# Side-chain replacements in an antibody Fv directed at Gar1

The Fv covers a surface of strands and adjoining loops on Gar1, an H/ACA RNA-protein complex component from Candidatus Methanomassiliicoccus intestinalis. Basic side chains lie there alongside aromatic and aliphatic ones. All structures and binding effects described here are computed and would need experiments to confirm them.

Target sequence: MKFLGTVSKINYDGKLIVRGSFAPNPRDRIVDNRNKPVGQVGRVFGPVDSPYILVRPNGKGGMLSLIGKQVYIEEVTYNAKGKRRDRRN

Starting Fv: VH: EVQLVQSGAEVKKPGESLKISCKGSGYNFANSMVGWVRQMPGKGLEWMGVIYVAQSVTRYSPSFQGQVTISADKSISTAYLQWSSLKASDTAMYYCARELLHLDPDDFYVALDVWGKGTTVTVSS VL: QSVLTQPPSASGTPGQRVTISCSGSSSNIGVNSVYWYQQLPGTAPKLFIYRNNQRASGVPDRFSGSKSGTSASLAISGLRSEDEADYYCAAEDDSSFSDVFGTGTKVTVL

Predicted complex (target, then binder):
Amino acid sequence: MKFLGTVSKINYDGKLIVRGSFAPNPRDRIVDNRNKPVGQVGRVFGPVDSPYILVRPNGKGGMLSLIGKQVYIEEVTYNAKGKRRDRRN
Amino acid sequence: EVQLVQSGAEVKKPGESLKISCKGSGYNFANSMVGWVRQMPGKGLEWMGVIYVAQSVTRYSPSFQGQVTISADKSISTAYLQWSSLKASDTAMYYCARELLHLDPDDFYVALDVWGKGTTVTVSS
Amino acid sequence: QSVLTQPPSASGTPGQRVTISCSGSSSNIGVNSVYWYQQLPGTAPKLFIYRNNQRASGVPDRFSGSKSGTSASLAISGLRSEDEADYYCAAEDDSSFSDVFGTGTKVTVL
């Protein structure tokens, strides 16, 4: 899992606002430091080295507890032929 | 004063290329988003896409993916909309707009808060 | 293609209340904020309402927005001749990763 940034707040629509260290791809899956699902990348804006990232949360429970927490991109691994691997790890 | 200044009207023939411009001033253009909106004669507004200027990342409406190219040059605070081969159906008014109302730097809204005056593009044989 | 549905026209006499509906889906209005734009004849659109019910700077308080479920509404109370324009709702659509506009409503002051 790749460090993305820190959850700064929850917006009016219940999206997480993450202050990132880089711009992720749309629909990238977001996990916490225990590899538990958090959500999916939506929109990205702001400075190149510190973008704001809207994350679509997986559910409503525990959202306030995510403020101030570090979140990560779920990495996709490829085999030697460049095919996408199963996401079991 | 926050402004978006668009390039002048264009009259083109089918098959010609075109690149129209949108210059921002009075704000931090490099850290902003610029949206493009089409309005065909007598029709409504259609969101075409947006560029995240700092990252040079673009997002297109499904209807416009592969039909146009959105780009920007942050060194001159200018966004662009371009066609490699115009069609008569591209005849329309094209607006650029700053996409985002910055009430709080930690809060993001999909709003087109400052608009250019538009560029008329006419494509006819 | 996702689009928000509005009535093509609405009308009223000066002083009346006019409402404009905007119908969407669970992928746009159901989960995202609604915006409203006014377009006067021959001019660029202008942001009037953001975050469902917040008036943009300089917008008279006789304009109000609301949202319920997958639908939104713009109300104009105390209708005036200068309110004669096209009105568009808009929202982000999560399924297409894009913004969508409504079909537009021409408001006529009789």

Binder residues are marked HC (heavy chain) or LC (light chain), numbered sequentially along each chain; unmarked residues belong to Gar1. Each variant is built on and compared with the baseline, the best design so far.

## HC A30T

HC A30, in CDR-H1, has no steady contact with Gar1. With threonine in its place, the modelled interface is essentially unchanged. The new side chain also finds no lasting partner, and the baseline stays.

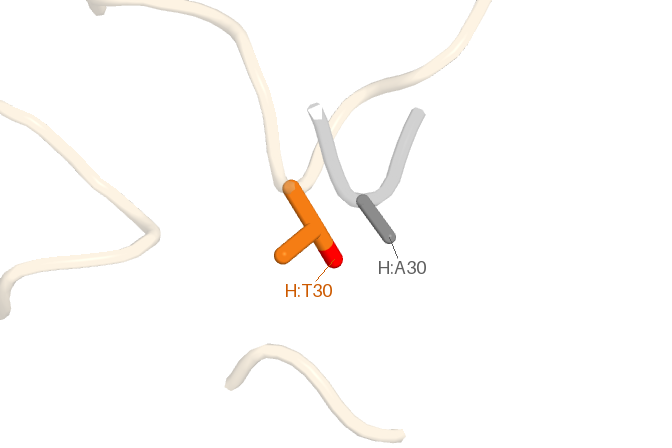
HC A30T, with the old side chain gray and the new one orange; target residues, blue in these close-ups, are too distant to appear. Each close-up shows one of several predicted models, with close polar atoms joined by dashes; the description keeps to bonds found in a majority of the models.

## HC V110Q

HC V110, in CDR-H3, rests against R43. The glutamine variant is expected to be a weaker binder and is dropped. HC Q110 keeps that contact and hydrogen-bonds to R43, but contacts with G46, K9 and Y12 disappear elsewhere. The longer polar side chain may disturb how the loop sits.

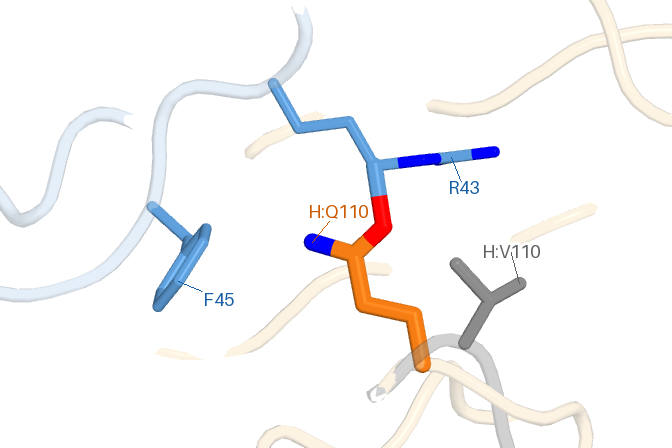
HC V110Q with target R43 and F45.

## HC M33E, A54W and F108V

HC M33 lies against F45, HC A54 grazes G46 and V48, and HC F108 contacts F45 and L54. Replacing them together makes the modelled interface deteriorate, so none is kept.

HC E33 forms a salt bridge with R43, and HC W54 spreads over A23, V44, G46, P47, V48 and P51. However, position 33 leaves F45, HC V108 misses L54, and HC Y109 loses Y12. Poorer coverage around F45 may outweigh the additions.

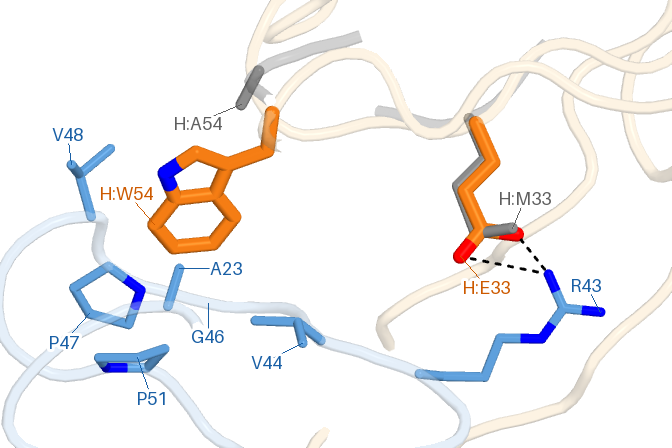
HC A54W and M33E with target A23, R43, V44, P47 and V48, the old binder overlaid on the new pose.

## HC P105R, HC D107Y and LC F97M

HC P105 skims F45 and Y52, and HC D107 skims K9, N11, Y12 and I17. LC F97, in CDR-L3, sits against P26, R27, G42 and R56. A weaker binder is expected from this combination, and the baseline holds.

The backbone of HC R105 hydrogen-bonds to K9, and HC Y107 meets N11 and Y12, but LC M97 retains only R27 and G42. Losing the ring could matter, as could making CDR-H3 more positive near a lysine.

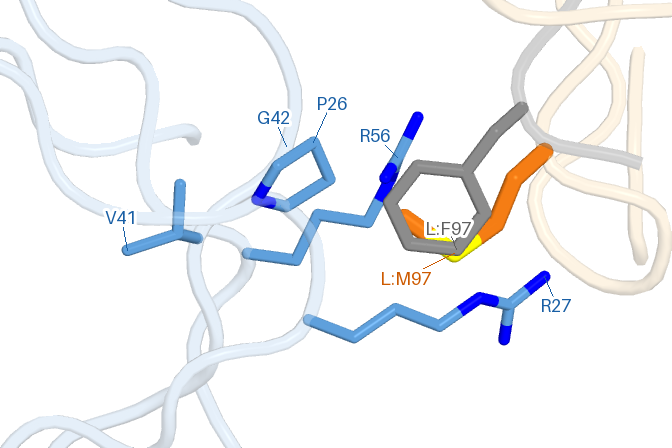
LC F97M with target P26, R27, G42 and R56.

## HC N31T and LC D94P

HC N31 contacts G46 and P47. LC D94 forms salt bridges with K15 and R56, and its backbone hydrogen-bonds to R56. The variant is expected to be a much weaker binder and is discarded. It cannot be placed reliably on Gar1, so its contacts are unknown. Proline removes a complementary charge and constrains CDR-L3, a plausible cause, though HC N31T may contribute.

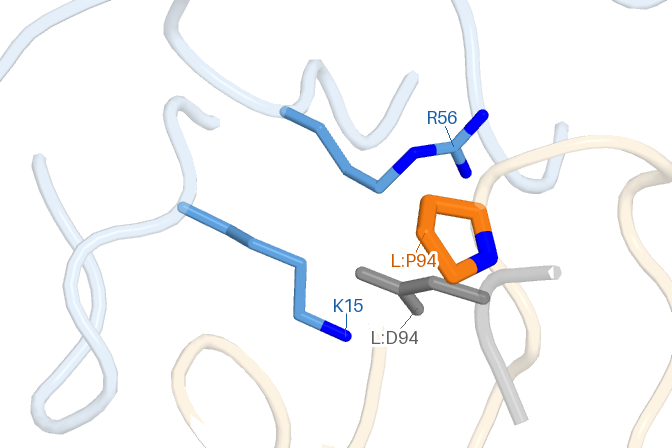
LC D94P with target K15 and R56.

## HC P105T and LC D99Y

HC P105 has only marginal contact with F45 and Y52, whereas LC D99 forms a salt bridge with R43. The modelled interface deteriorates with this pair, which is set aside. HC T105 just reaches K9, and LC Y99 only brushes R43. The missing salt bridge is the likelier explanation.

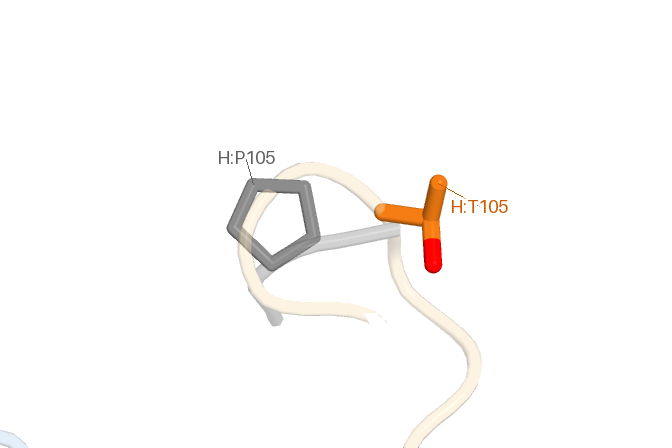
HC P105T, the old binder overlaid on the new pose, with no target residue in range.

## LC F97S

Here serine alone replaces the LC F97 ring that lies against P26, R27, G42 and R56. The result is expected to be a weaker binder, so phenylalanine stays. LC S97 scarcely reaches R56, and the LC D94 backbone loses its hydrogen bond to that arginine. The ring apparently covers this patch while supporting its neighbor in the loop.

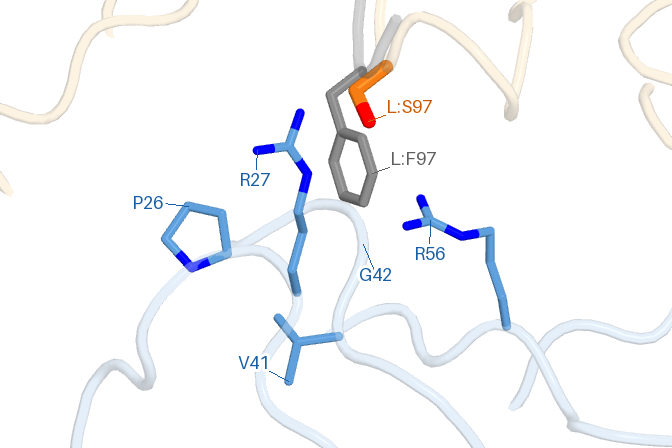
LC F97S with target P26, R27, G42 and R56.

## LC D94L, F97K and D99N

In CDR-L3, LC D94 pairs with K15 and R56, LC F97 covers the patch from P26 to R56, and LC D99 pairs with R43. The modelled interface deteriorates sharply, and the variant is rejected. No dependable binding geometry emerges. Removing both acids and adding a lysine probably suits this basic surface poorly.

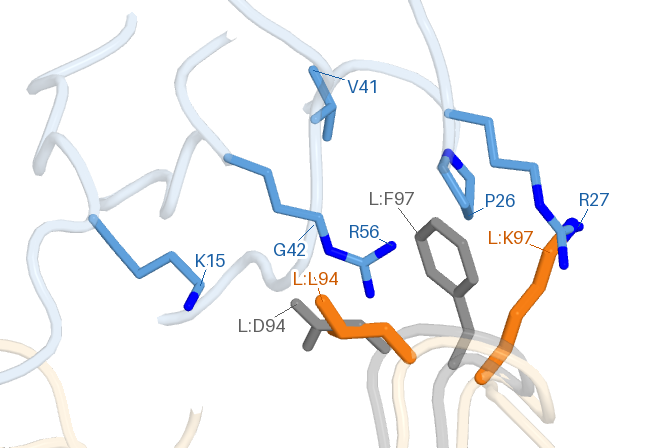
LC D94L and F97K, overlaid on the earlier pose, with target K15, P26, R27 and R56.

## HC F108D

HC F108 lies against the hydrophobic F45 and L54. With aspartate here, the modelled interface improves, and the variant becomes the baseline.

HC D108 forms a salt bridge with K9, contacts N11 and hydrogen-bonds to the Y12 backbone. HC L101 takes up contact with F45, Y52 and L54, while HC L100, D106 and Y109 lose contacts. CDR-H3 seems to rearrange so that the acid serves the polar edge and leucine covers the hydrophobic patch. The earlier valine could not make these polar bonds.

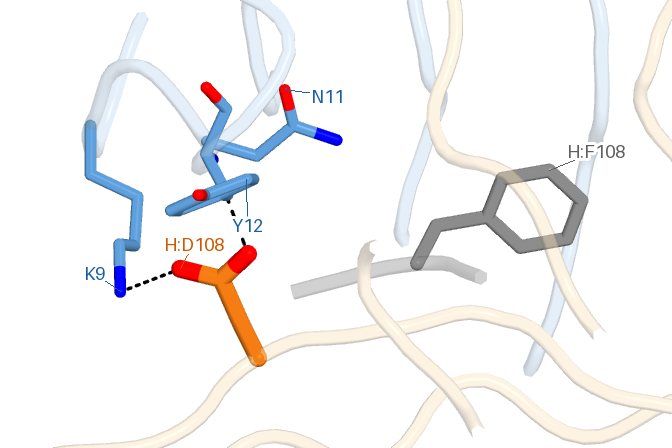
HC F108D with target K9, N11 and Y12, the old binder overlaid on the new pose.

## HC P105D

In this baseline, HC P105 has no persistent target contact. Aspartate leaves the modelled interface about the same and is not adopted. It too stays unengaged, suggesting that extra negative charge achieves little without a partner.

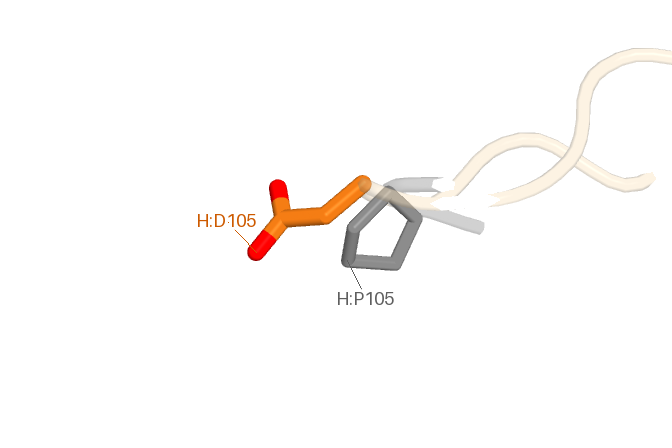
HC P105D, with no target residue close enough to show.

## HC M33N, T58A and L101F

HC M33 touches F45, HC T58 in CDR-H2 has no steady contact, and HC L101 lies against F45, Y52 and L54. This variant is expected to be a stronger binder, and all three replacements carry forward.

HC N33 keeps F45 and hydrogen-bonds to the V44 backbone, HC F101 extends the hydrophobic contact to I17, and HC A58 remains unengaged. Elsewhere, HC E99 gains F45 and the HC D104 backbone bonds to K9, while HC N31 releases G46 and P47. The larger ring and the asparagine's hydrogen bond are both plausible contributors, but neither is isolated.

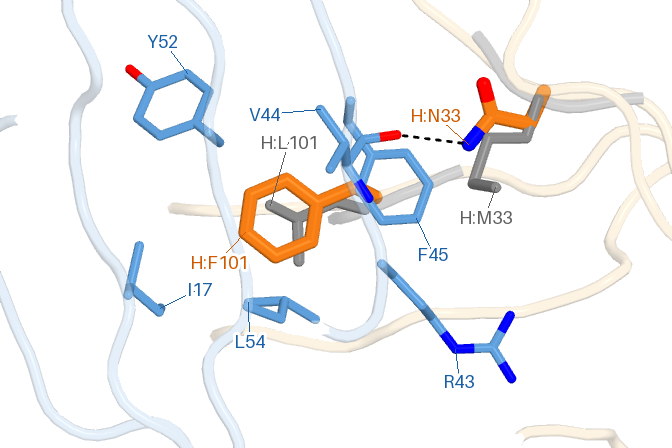
HC L101F and M33N with target I17, V44, F45, Y52 and L54.

## HC A30T, HC D104I and LC V31A

HC A30 now grazes G46, the HC D104 backbone hydrogen-bonds to K9, and LC V31 in CDR-L1 brushes D13 and K15. The modelled interface deteriorates, leaving the baseline in place.

HC T30 has no steady contact, LC A31 keeps the same faint ones, and HC I104 loses the hydrogen bond. Because that bond uses the backbone, isoleucine may act by shifting the loop.

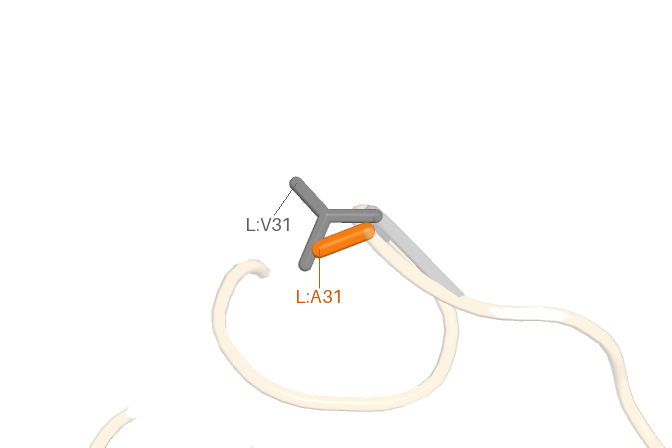
LC V31A, with no target residue near enough to draw.

## HC A30T and V53P

HC A30 lightly touches G46, while HC V53 in CDR-H2 makes no lasting contact. Together, the replacements yield what is expected to be a stronger binder, the new baseline.

Neither new residue adds a direct contact. Instead, HC Y52 gains A23, F45 and a hydrogen bond to the G46 backbone, while HC Q55 loses A23 and HC L103 loses I17. Proline may position the adjacent tyrosine. HC A30T alone was neutral in the starting design, but a contribution here cannot be excluded.

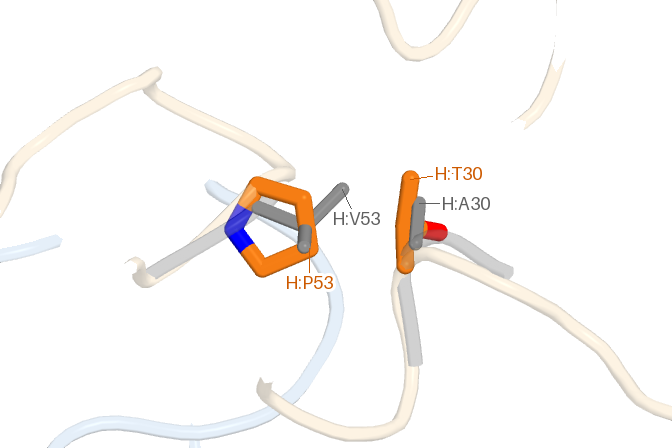
HC A30T and V53P, with no target residue within drawing distance.

## HC T30A and N33M

These replacements restore starting residues. HC T30 skims G46, and HC N33 contacts F45 and hydrogen-bonds to the V44 backbone. The modelled interface deteriorates, so the baseline is retained.

HC A30 is unengaged, and HC M33 touches R43, V44 and F45 without the hydrogen bond. HC N31 regains G46 and P47, but contacts from HC Y52, HC E99 and LC F97 thin out. This supports a role for asparagine without separating it from position 30.

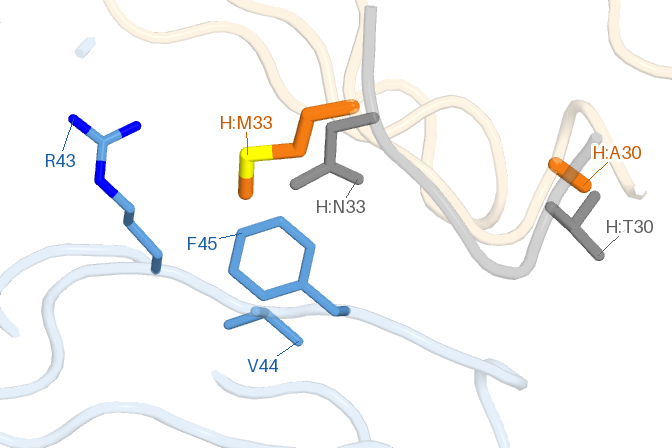
HC N33M and T30A with target R43, V44 and F45.

## HC D106E

HC D106 now lacks a steady target contact. Lengthening it to glutamate makes no appreciable difference to the modelled interface, and aspartate stays. HC E106 likewise finds no partner. Elsewhere, HC L103 regains I17, while HC R59 approaches the like-charged R56.

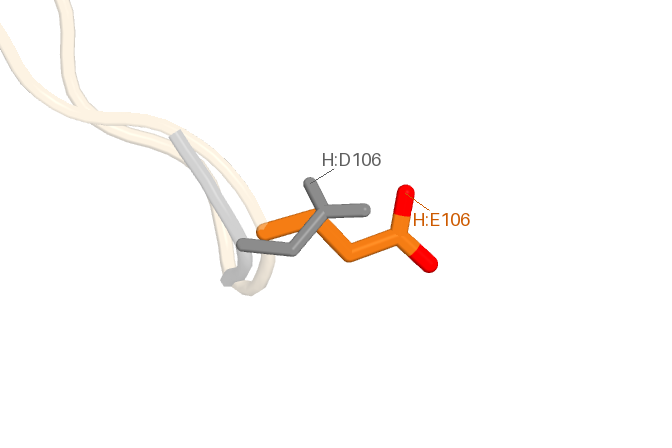
HC D106E, with no target residue close enough to appear.

## HC Y52D, HC P105I and LC D94Y

HC Y52 contacts A23, V44 and F45 and bonds to the G46 backbone. HC P105 grazes K9, and LC D94 lies against R56, hydrogen-bonding through its backbone. A far weaker binder is expected, and the variant is not kept. Its placement is too uncertain to assign contacts. Losing the heavy-chain tyrosine, the light-chain aspartate or both could account for this.

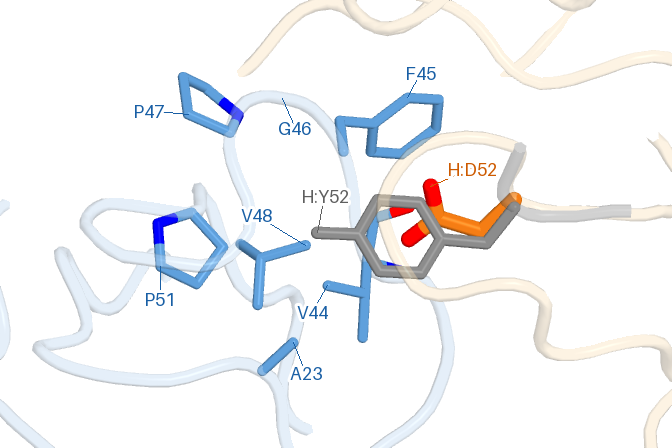
HC Y52D, overlaid on the earlier pose, with target A23, V44, F45 and G46.

## The final design and what Gar1 favors

The best design carries HC A30T, M33N, V53P, T58A, L101F and F108D, with the light chain unchanged. Its interface is modelled with confidence, and it is expected to be a much stronger binder than the starting Fv.

Final Fv: VH: EVQLVQSGAEVKKPGESLKISCKGSGYNFTNSNVGWVRQMPGKGLEWMGVIYPAQSVARYSPSFQGQVTISADKSISTAYLQWSSLKASDTAMYYCARELFHLDPDDDYVALDVWGKGTTVTVSS VL: QSVLTQPPSASGTPGQRVTISCSGSSSNIGVNSVYWYQQLPGTAPKLFIYRNNQRASGVPDRFSGSKSGTSASLAISGLRSEDEADYYCAAEDDSSFSDVFGTGTKVTVL

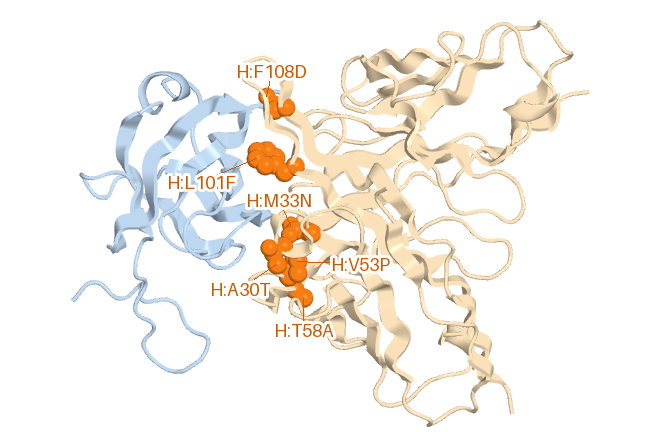
The final complex, with Gar1 pale blue, the binder pale orange and side chains differing from the start as orange spheres.

The predictions favor aromatic coverage of the hydrophobic surface: HC F101 over I17, F45, Y52 and L54, HC Y52 beside V44 and F45, and LC F97 against P26, R27, G42 and R56. Small polar side chains suit exposed backbone, as HC N33 does at V44.

They also favor acids facing specific basic residues: HC D108 at K9, and HC E99, LC E92 and LC D99 around R43, with a compact nonpolar HC V110 alongside. LC D94 beside R56 appears worth preserving, since every variant replacing it is predicted to be far weaker, although it is never changed alone.

The models argue against shrinking LC F97, stripping acids from CDR-L3, or adding a new bond at the cost of surrounding contacts. Acidic replacements without a partner, as at HC 105 and 106, bring no clear predicted gain.